Nanobody variants against hemin binding protein Hbp

Target, Hbp from Legionellaceae: MSLKTKLISFAAAMALTGSAFADESVCPKLSDIQAVGITMASQLAYNYYIGYAVNNYNTSSSWGFAIGPVEAESEEDTIDITNDILADLTSPGIPESGKDDDDLVCIYETGDPNLFAVAIKGYEEMSPMKFKRYIHK

Starting nanobody (VHH): EVQLVESGGGLVQPGGSLTLSCAASGFTDSISSMAWYRQAPGKKRELVAGIARSGLTVYMDSVKGRFTISRDNAKNSVYLQMNSLRAEDTAVYYCAAYTSTELKLQRYWGQGTLVTVSS

The site centers on Hbp strand residues I94, P95, E96 and I107, with E109, Y134 and H136 nearby, so it mixes hydrophobic surface with acidic groups. The nanobody meets it with all three CDR loops and several framework residues. All structures and outcomes here are computed predictions, not laboratory measurements. Numbering is sequential along each chain and follows no antibody scheme. Each round modifies the working design, the best variant so far, and is compared with it.

Round 1 makes the swap A52S in CDR2, where alanine rests against target P95. The bottom line is improved predicted binding, and the swap is kept. Serine only grazes target P95 and S97, while binder L56 gains contact with P95. Binder K44 loses its salt bridge to target D88, and binder L47 its hydrogen bond to target S91. A small polar group may suit this spot, but the contacts do not clearly explain the gain.

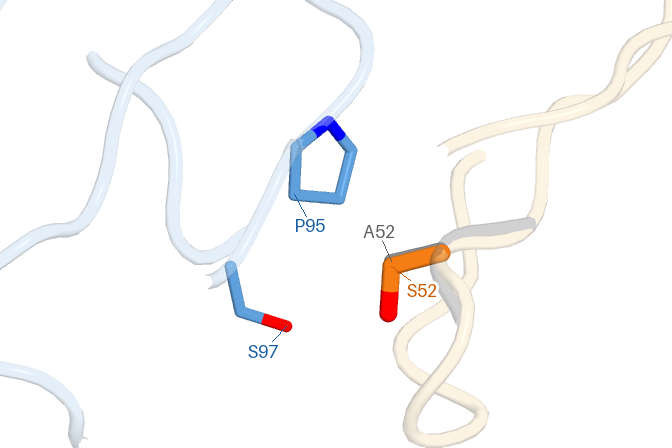
A52S near target P95 and S97, with the old binder laid onto the new pose, the old side chain gray, the new one orange and target residues blue. Here and below, any dashes link polar atoms that lie close in one sampled model; only those that persist from model to model count as bonds in the text.

Round 2 pairs S32K in CDR1 with K104G in CDR3. The serine hydrogen-bonds to target E96, and the outgoing lysine lies against target H136. Predicted affinity increases, and both swaps carry forward. Binder K32 touches E96 without the hydrogen bond, G104 makes little contact, and L105 gains a backbone hydrogen bond with target Y134. Glycine may help CDR3 settle, though neither swap is isolated.

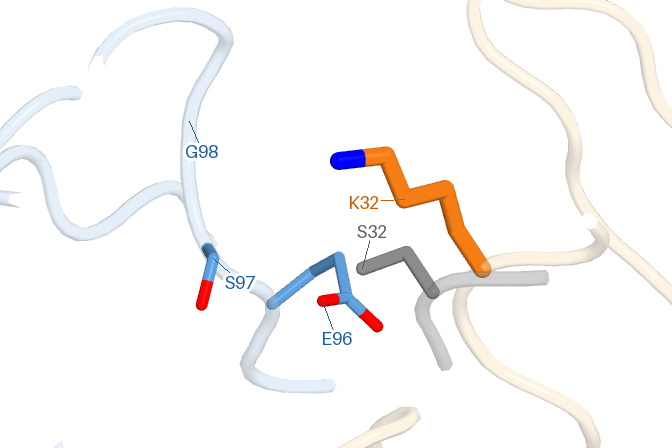
S32K with target E96, S97 and G98.

Round 3 combines G50I and R53K in CDR2. The glycine lightly touches target I94, and the arginine's backbone hydrogen-bonds to target E96. With these swaps, modelled binding weakens sharply, and both are dropped. No reliable pose emerges. Isoleucine may need room that glycine does not, but there are no new contacts to confirm this.

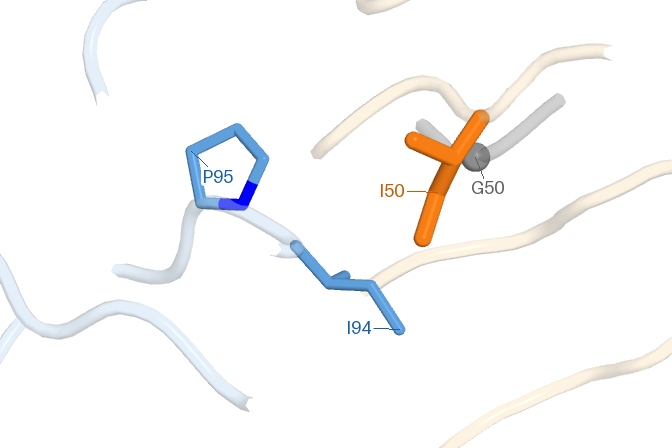
G50I with target I94 and P95.

Round 4 tries R53N and L105Q. Binder R53 has its backbone bond to target E96, while L105 in CDR3 nestles against target I107, F116 and Y134. Given this pair, the binder will likely bind far worse. Asparagine loses the backbone bond. Glutamine still touches I107 and hydrogen-bonds to E96, but leaves F116 and Y134. A polar amide plausibly suits that hydrophobic patch poorly, although either swap could contribute.

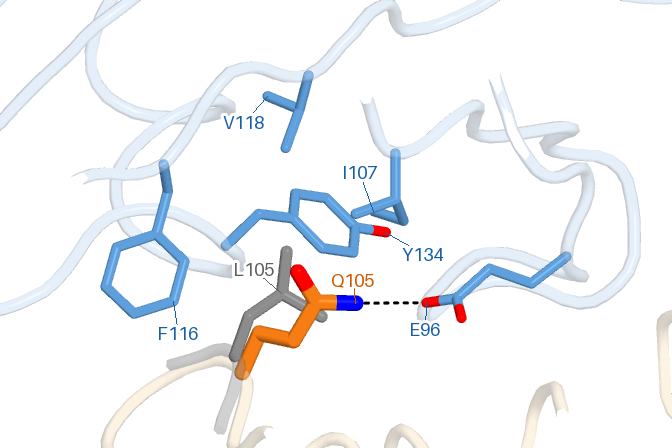
L105Q with target E96, I107, F116, V118 and Y134.

Round 5 introduces S33A in CDR1 and S100I in CDR3. Binder S33 hydrogen-bonds to target E96 and the P95 backbone, while S100 scarcely reaches target K99 and Y134. If both are introduced, binding is expected to improve greatly, and this variant becomes the working design. Alanine sits against E96 and keeps a backbone bond to it, and isoleucine packs against K99 and Y134, though binder L105 stops packing on Y134. Binder K32 gains hydrogen bonds to target S97 and G98, and binder R53 a salt bridge to target D101. Added nonpolar contact probably helps, but the credit belongs to the pair.

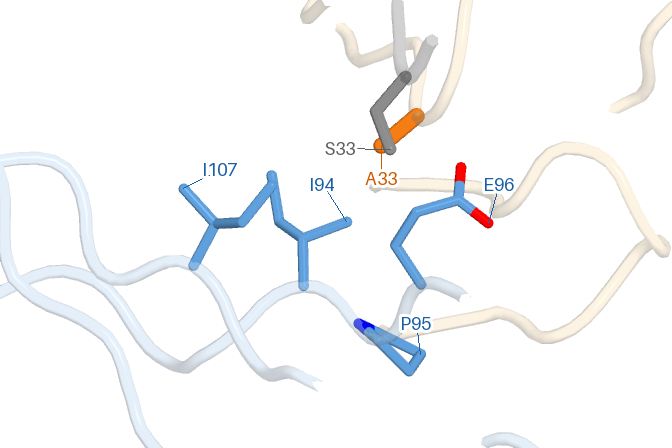
S33A with target I94, P95, E96 and I107.

Round 6 makes the reversal K32S. The lysine touches target E96, hydrogen-bonds to S97 and the G98 backbone, and pairs with D101. On balance, predicted binding is unaffected, so the working design stands. Serine keeps only the E96 contact, and binder R53 also loses its salt bridge. These polar links seem to add little, perhaps because water satisfies the same groups about as well.

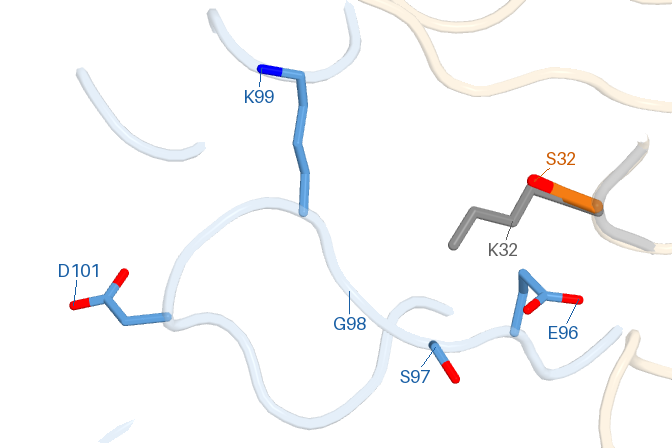
K32S with target E96, S97, G98 and D101.

Round 7 replaces the same lysine, with its links to target E96, S97, G98 and D101, through K32H. Computed affinity roughly matches the working design, which is retained. Histidine touches only E96, while binder R53 gains a salt bridge to target E96 and a hydrogen bond to S97. Position 32 appears tolerant of quite different side chains.

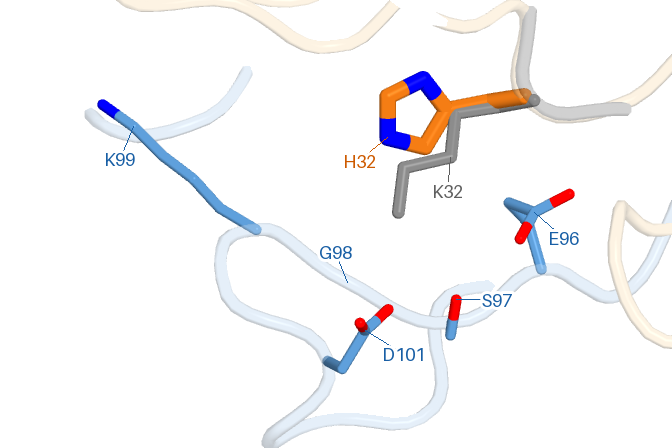
K32H with target E96, S97, G98 and D101.

Round 8 tests S52I, at a serine that now lies against target E96. With this swap, predicted binding weakens greatly. Isoleucine only skims target P95 and E96, and binder K32 loses its links to target S97, G98 and D101. Since those links were dispensable earlier, the likelier cause is a bulky, branched side chain disturbing how the loops sit.

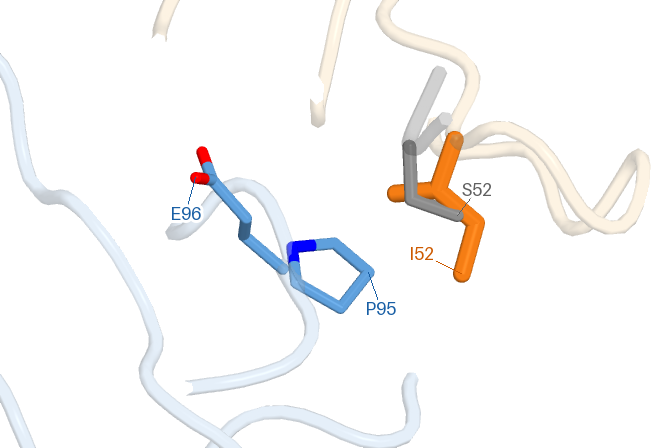
S52I with target P95 and E96.

Round 9 makes T101S in CDR3, where threonine only brushes target K99 and R133. Given this swap, the binder will likely bind no differently, and it is not adopted. Serine is just as peripheral, suggesting that the threonine methyl group does little at the interface.

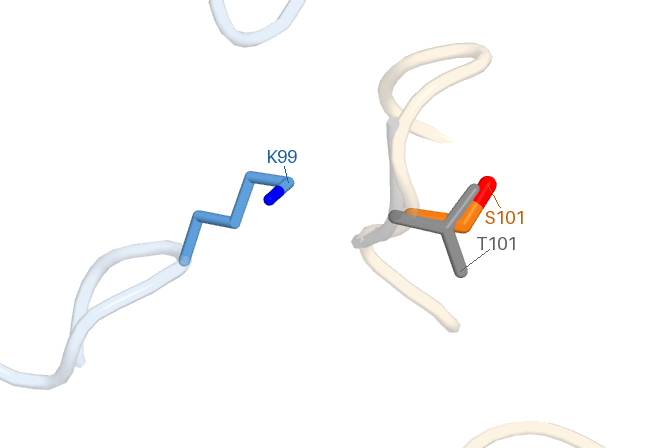
T101S with target K99.

Round 10 joins A33Q with Y98H. Binder A33 contacts target E96, while Y98 in CDR3 covers target I94 and I107 and hydrogen-bonds to E109. Once both are introduced, binding is expected to weaken. Glutamine reaches I94 and I107, but histidine retains only I107, and binder V58 loses contact with target I94 and P95. The shorter ring may fail to span tyrosine's partners, or glutamine may displace its neighbors.

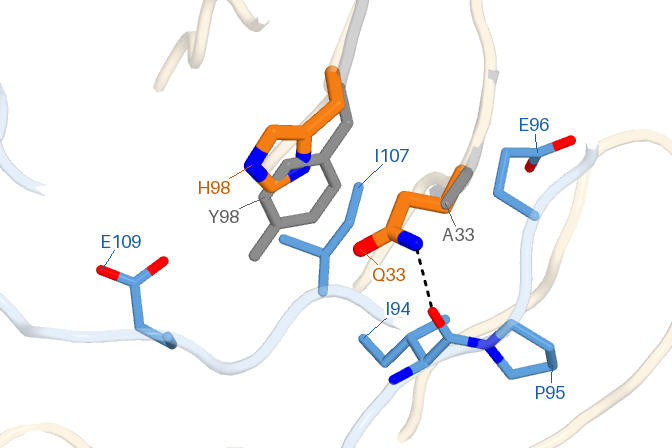
A33Q and Y98H with target I94, P95, E96, I107 and E109.

Round 11 tests L103Q in CDR3, at a leucine in marginal contact with target H136. The net prediction is essentially unchanged binding, and the working design stays. Glutamine likewise hardly meets H136, so this side chain probably faces mostly solvent.

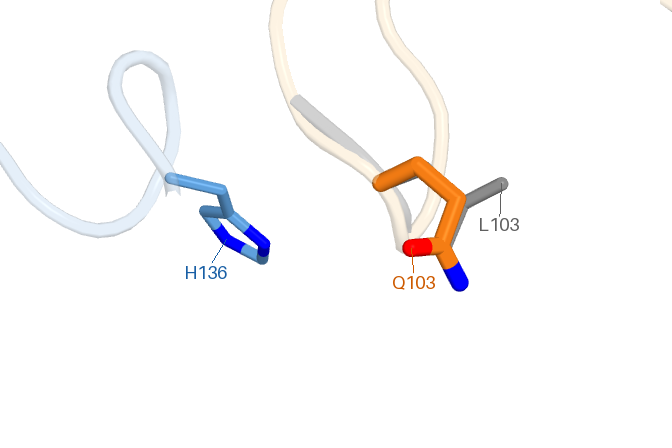
L103Q with target H136.

Round 12 combines K32S and R53K, replacing two residues that both contact target E96 and form salt bridges with target D101. Predicted affinity is about level with the working design, and neither swap is kept. Both bridges disappear, while binder K53 preserves the backbone bond to E96. Pairing with D101 thus looks optional, and the tolerance of R53K points to G50I as the likely problem in round 3.

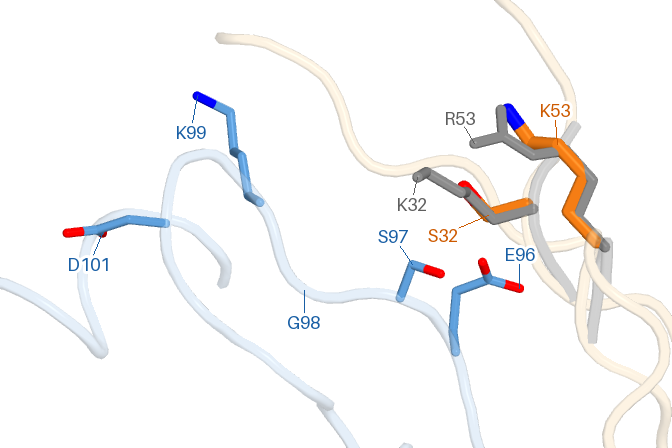
K32S and R53K with target E96, S97, G98 and D101.

Round 13 pairs Y98T with T101Y. The outgoing tyrosine engages target I94, I107 and E109, whereas the outgoing threonine grazes target K99 and R133. With these swaps, modelled binding falls steeply. Binder T98 hardly reaches I107 and loses the other partners. New hydrogen bonds, including one from the binder Y101 backbone to K99, do not compensate. As in round 10, losing Y98 is a plausible cause, though it is not tested alone.

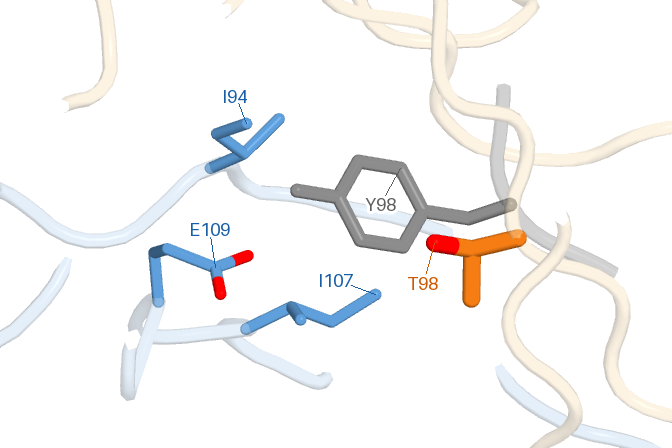
Y98T with target I94, I107 and E109.

Round 14 makes the single swap G50K, at the glycine next to target I94. A binder given this lysine will likely bind far worse. The complex has no dependable pose, as in round 3. Since both a charged and a hydrophobic replacement accompany this result, lack of space is the simplest inference.

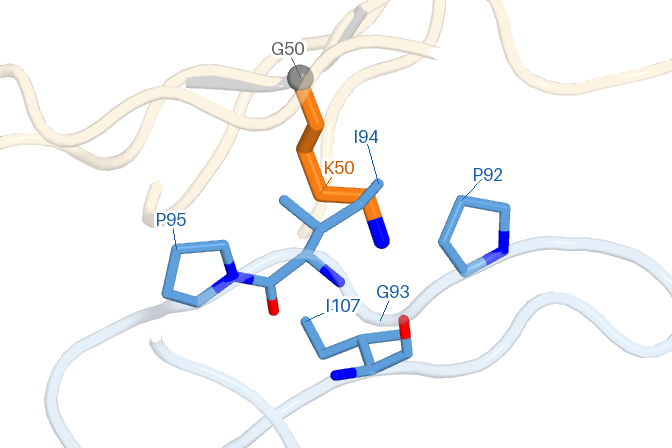
G50K laid onto the earlier design's pose, with target P92, G93, I94, P95 and I107.

Round 15 tries E102D in CDR3, where glutamate forms a salt bridge with target K99. If it is introduced, binding is expected to stay about the same, so glutamate remains. Aspartate keeps the bridge, probably because the flexible lysine can accommodate a shorter partner.

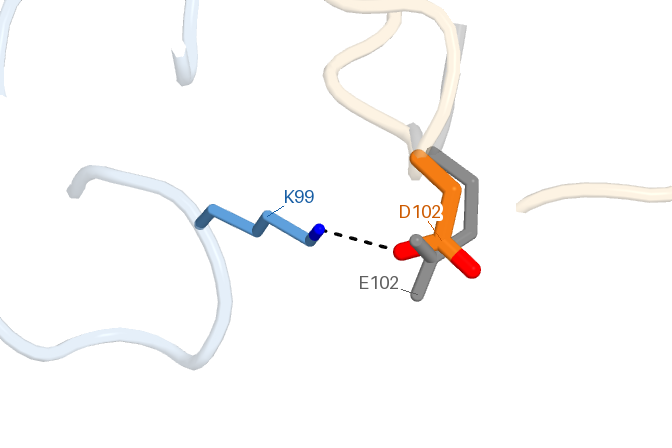
E102D with target K99.

Round 16 combines R53H and G104Y. The arginine bonds to target E96 and D101, and the glycine lightly touches target R133, Y134 and H136. The overall result is poorer predicted binding. Histidine keeps the backbone bond to E96 but loses the D101 bridge, and tyrosine leans on H136. That bridge was expendable before, so lost glycine flexibility or an awkward histidine fit may matter more. The contacts do not settle which.

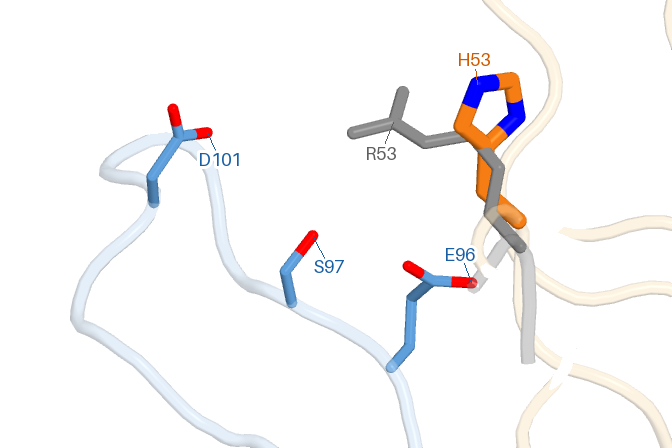
R53H with target E96, S97 and D101.

Round 17 makes V58D and Y59V in CDR2. Binder V58 lies across target P92, I94 and P95, while Y59 has no consistent target contact. Computed affinity drops far below that of the working design. Aspartate leaves all three partners and just grazes target G93, and the new valine stays off the interface. A charge is probably costly on this nonpolar surface, though Y59V could also affect the binder's own structure.

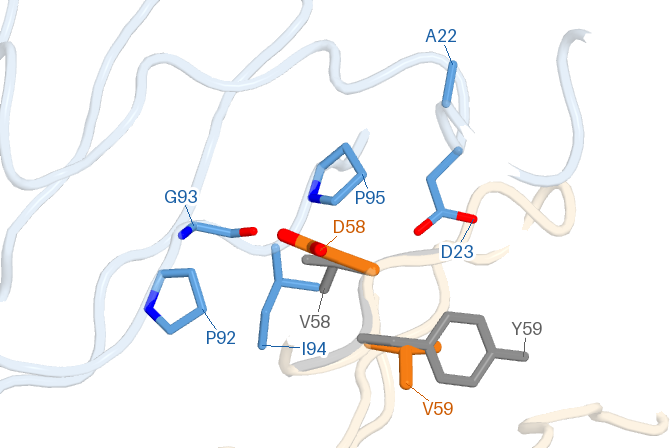
V58D and Y59V with target P92, G93, I94 and P95.

Round 18 tests A33R with I51F in CDR2. The alanine fits against target E96, and the isoleucine has only slight contact with target I94. With this pair, predicted binding weakens severely, and no trustworthy pose is found. Both swaps add bulk, so crowding at the interface or within the nanobody is plausible, but neither can be singled out.

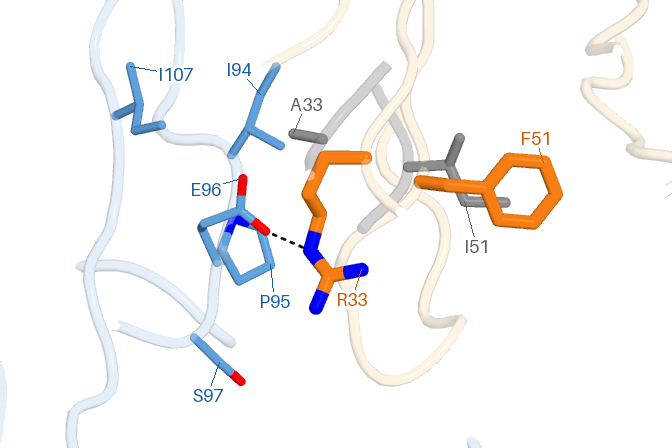
A33R and I51F with target I94, P95, E96, S97 and I107.

The best design overall is the round 5 variant, which carries S32K, S33A, A52S, S100I and K104G. Its interface is modelled with confidence, and it is predicted to bind far better than the start.

Final sequence: EVQLVESGGGLVQPGGSLTLSCAASGFTDSIKAMAWYRQAPGKKRELVAGISRSGLTVYMDSVKGRFTISRDNAKNSVYLQMNSLRAEDTAVYYCAAYTITELGLQRYWGQGTLVTVSS

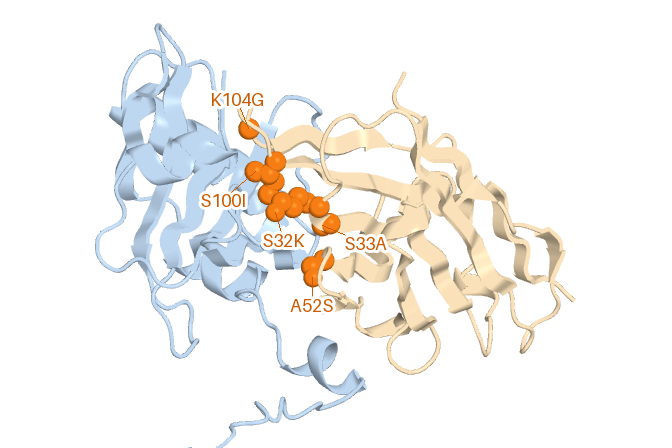
The whole final complex, with Hbp pale blue, the nanobody pale orange and side chains that differ from the start as orange spheres.

The predictions favor a binder that covers the nonpolar surface of Hbp with hydrophobic side chains. Binder L47, L56 and V58 share target P92, I94 and P95, binder L105 meets target I107 and F116, and binder I100 lies against target K99 and Y134. Tyrosine suits binder position 98, where it spans target I94 and I107 and hydrogen-bonds to E109. Binder Y37, R107 and W109 also surround that glutamate, with the arginine supplying a counter-charge. Backbone hydrogen bonds to target E96 and Y134 complete the core.

They also favor small binder residues where the fit appears close: glycine at 50, serine at 52 and, on evidence from paired swaps, alanine at 33 and glycine at 104. Positions 32, 101 and 103 tolerate the single swaps tried on the best design, 102 accepts either acid, and salt bridges to target D101 appear optional. The changes to avoid are bulk at binder positions 50 and 52 and, less certainly, large residues at 33, polar or charged residues at 58 and 105, and smaller replacements for Y98.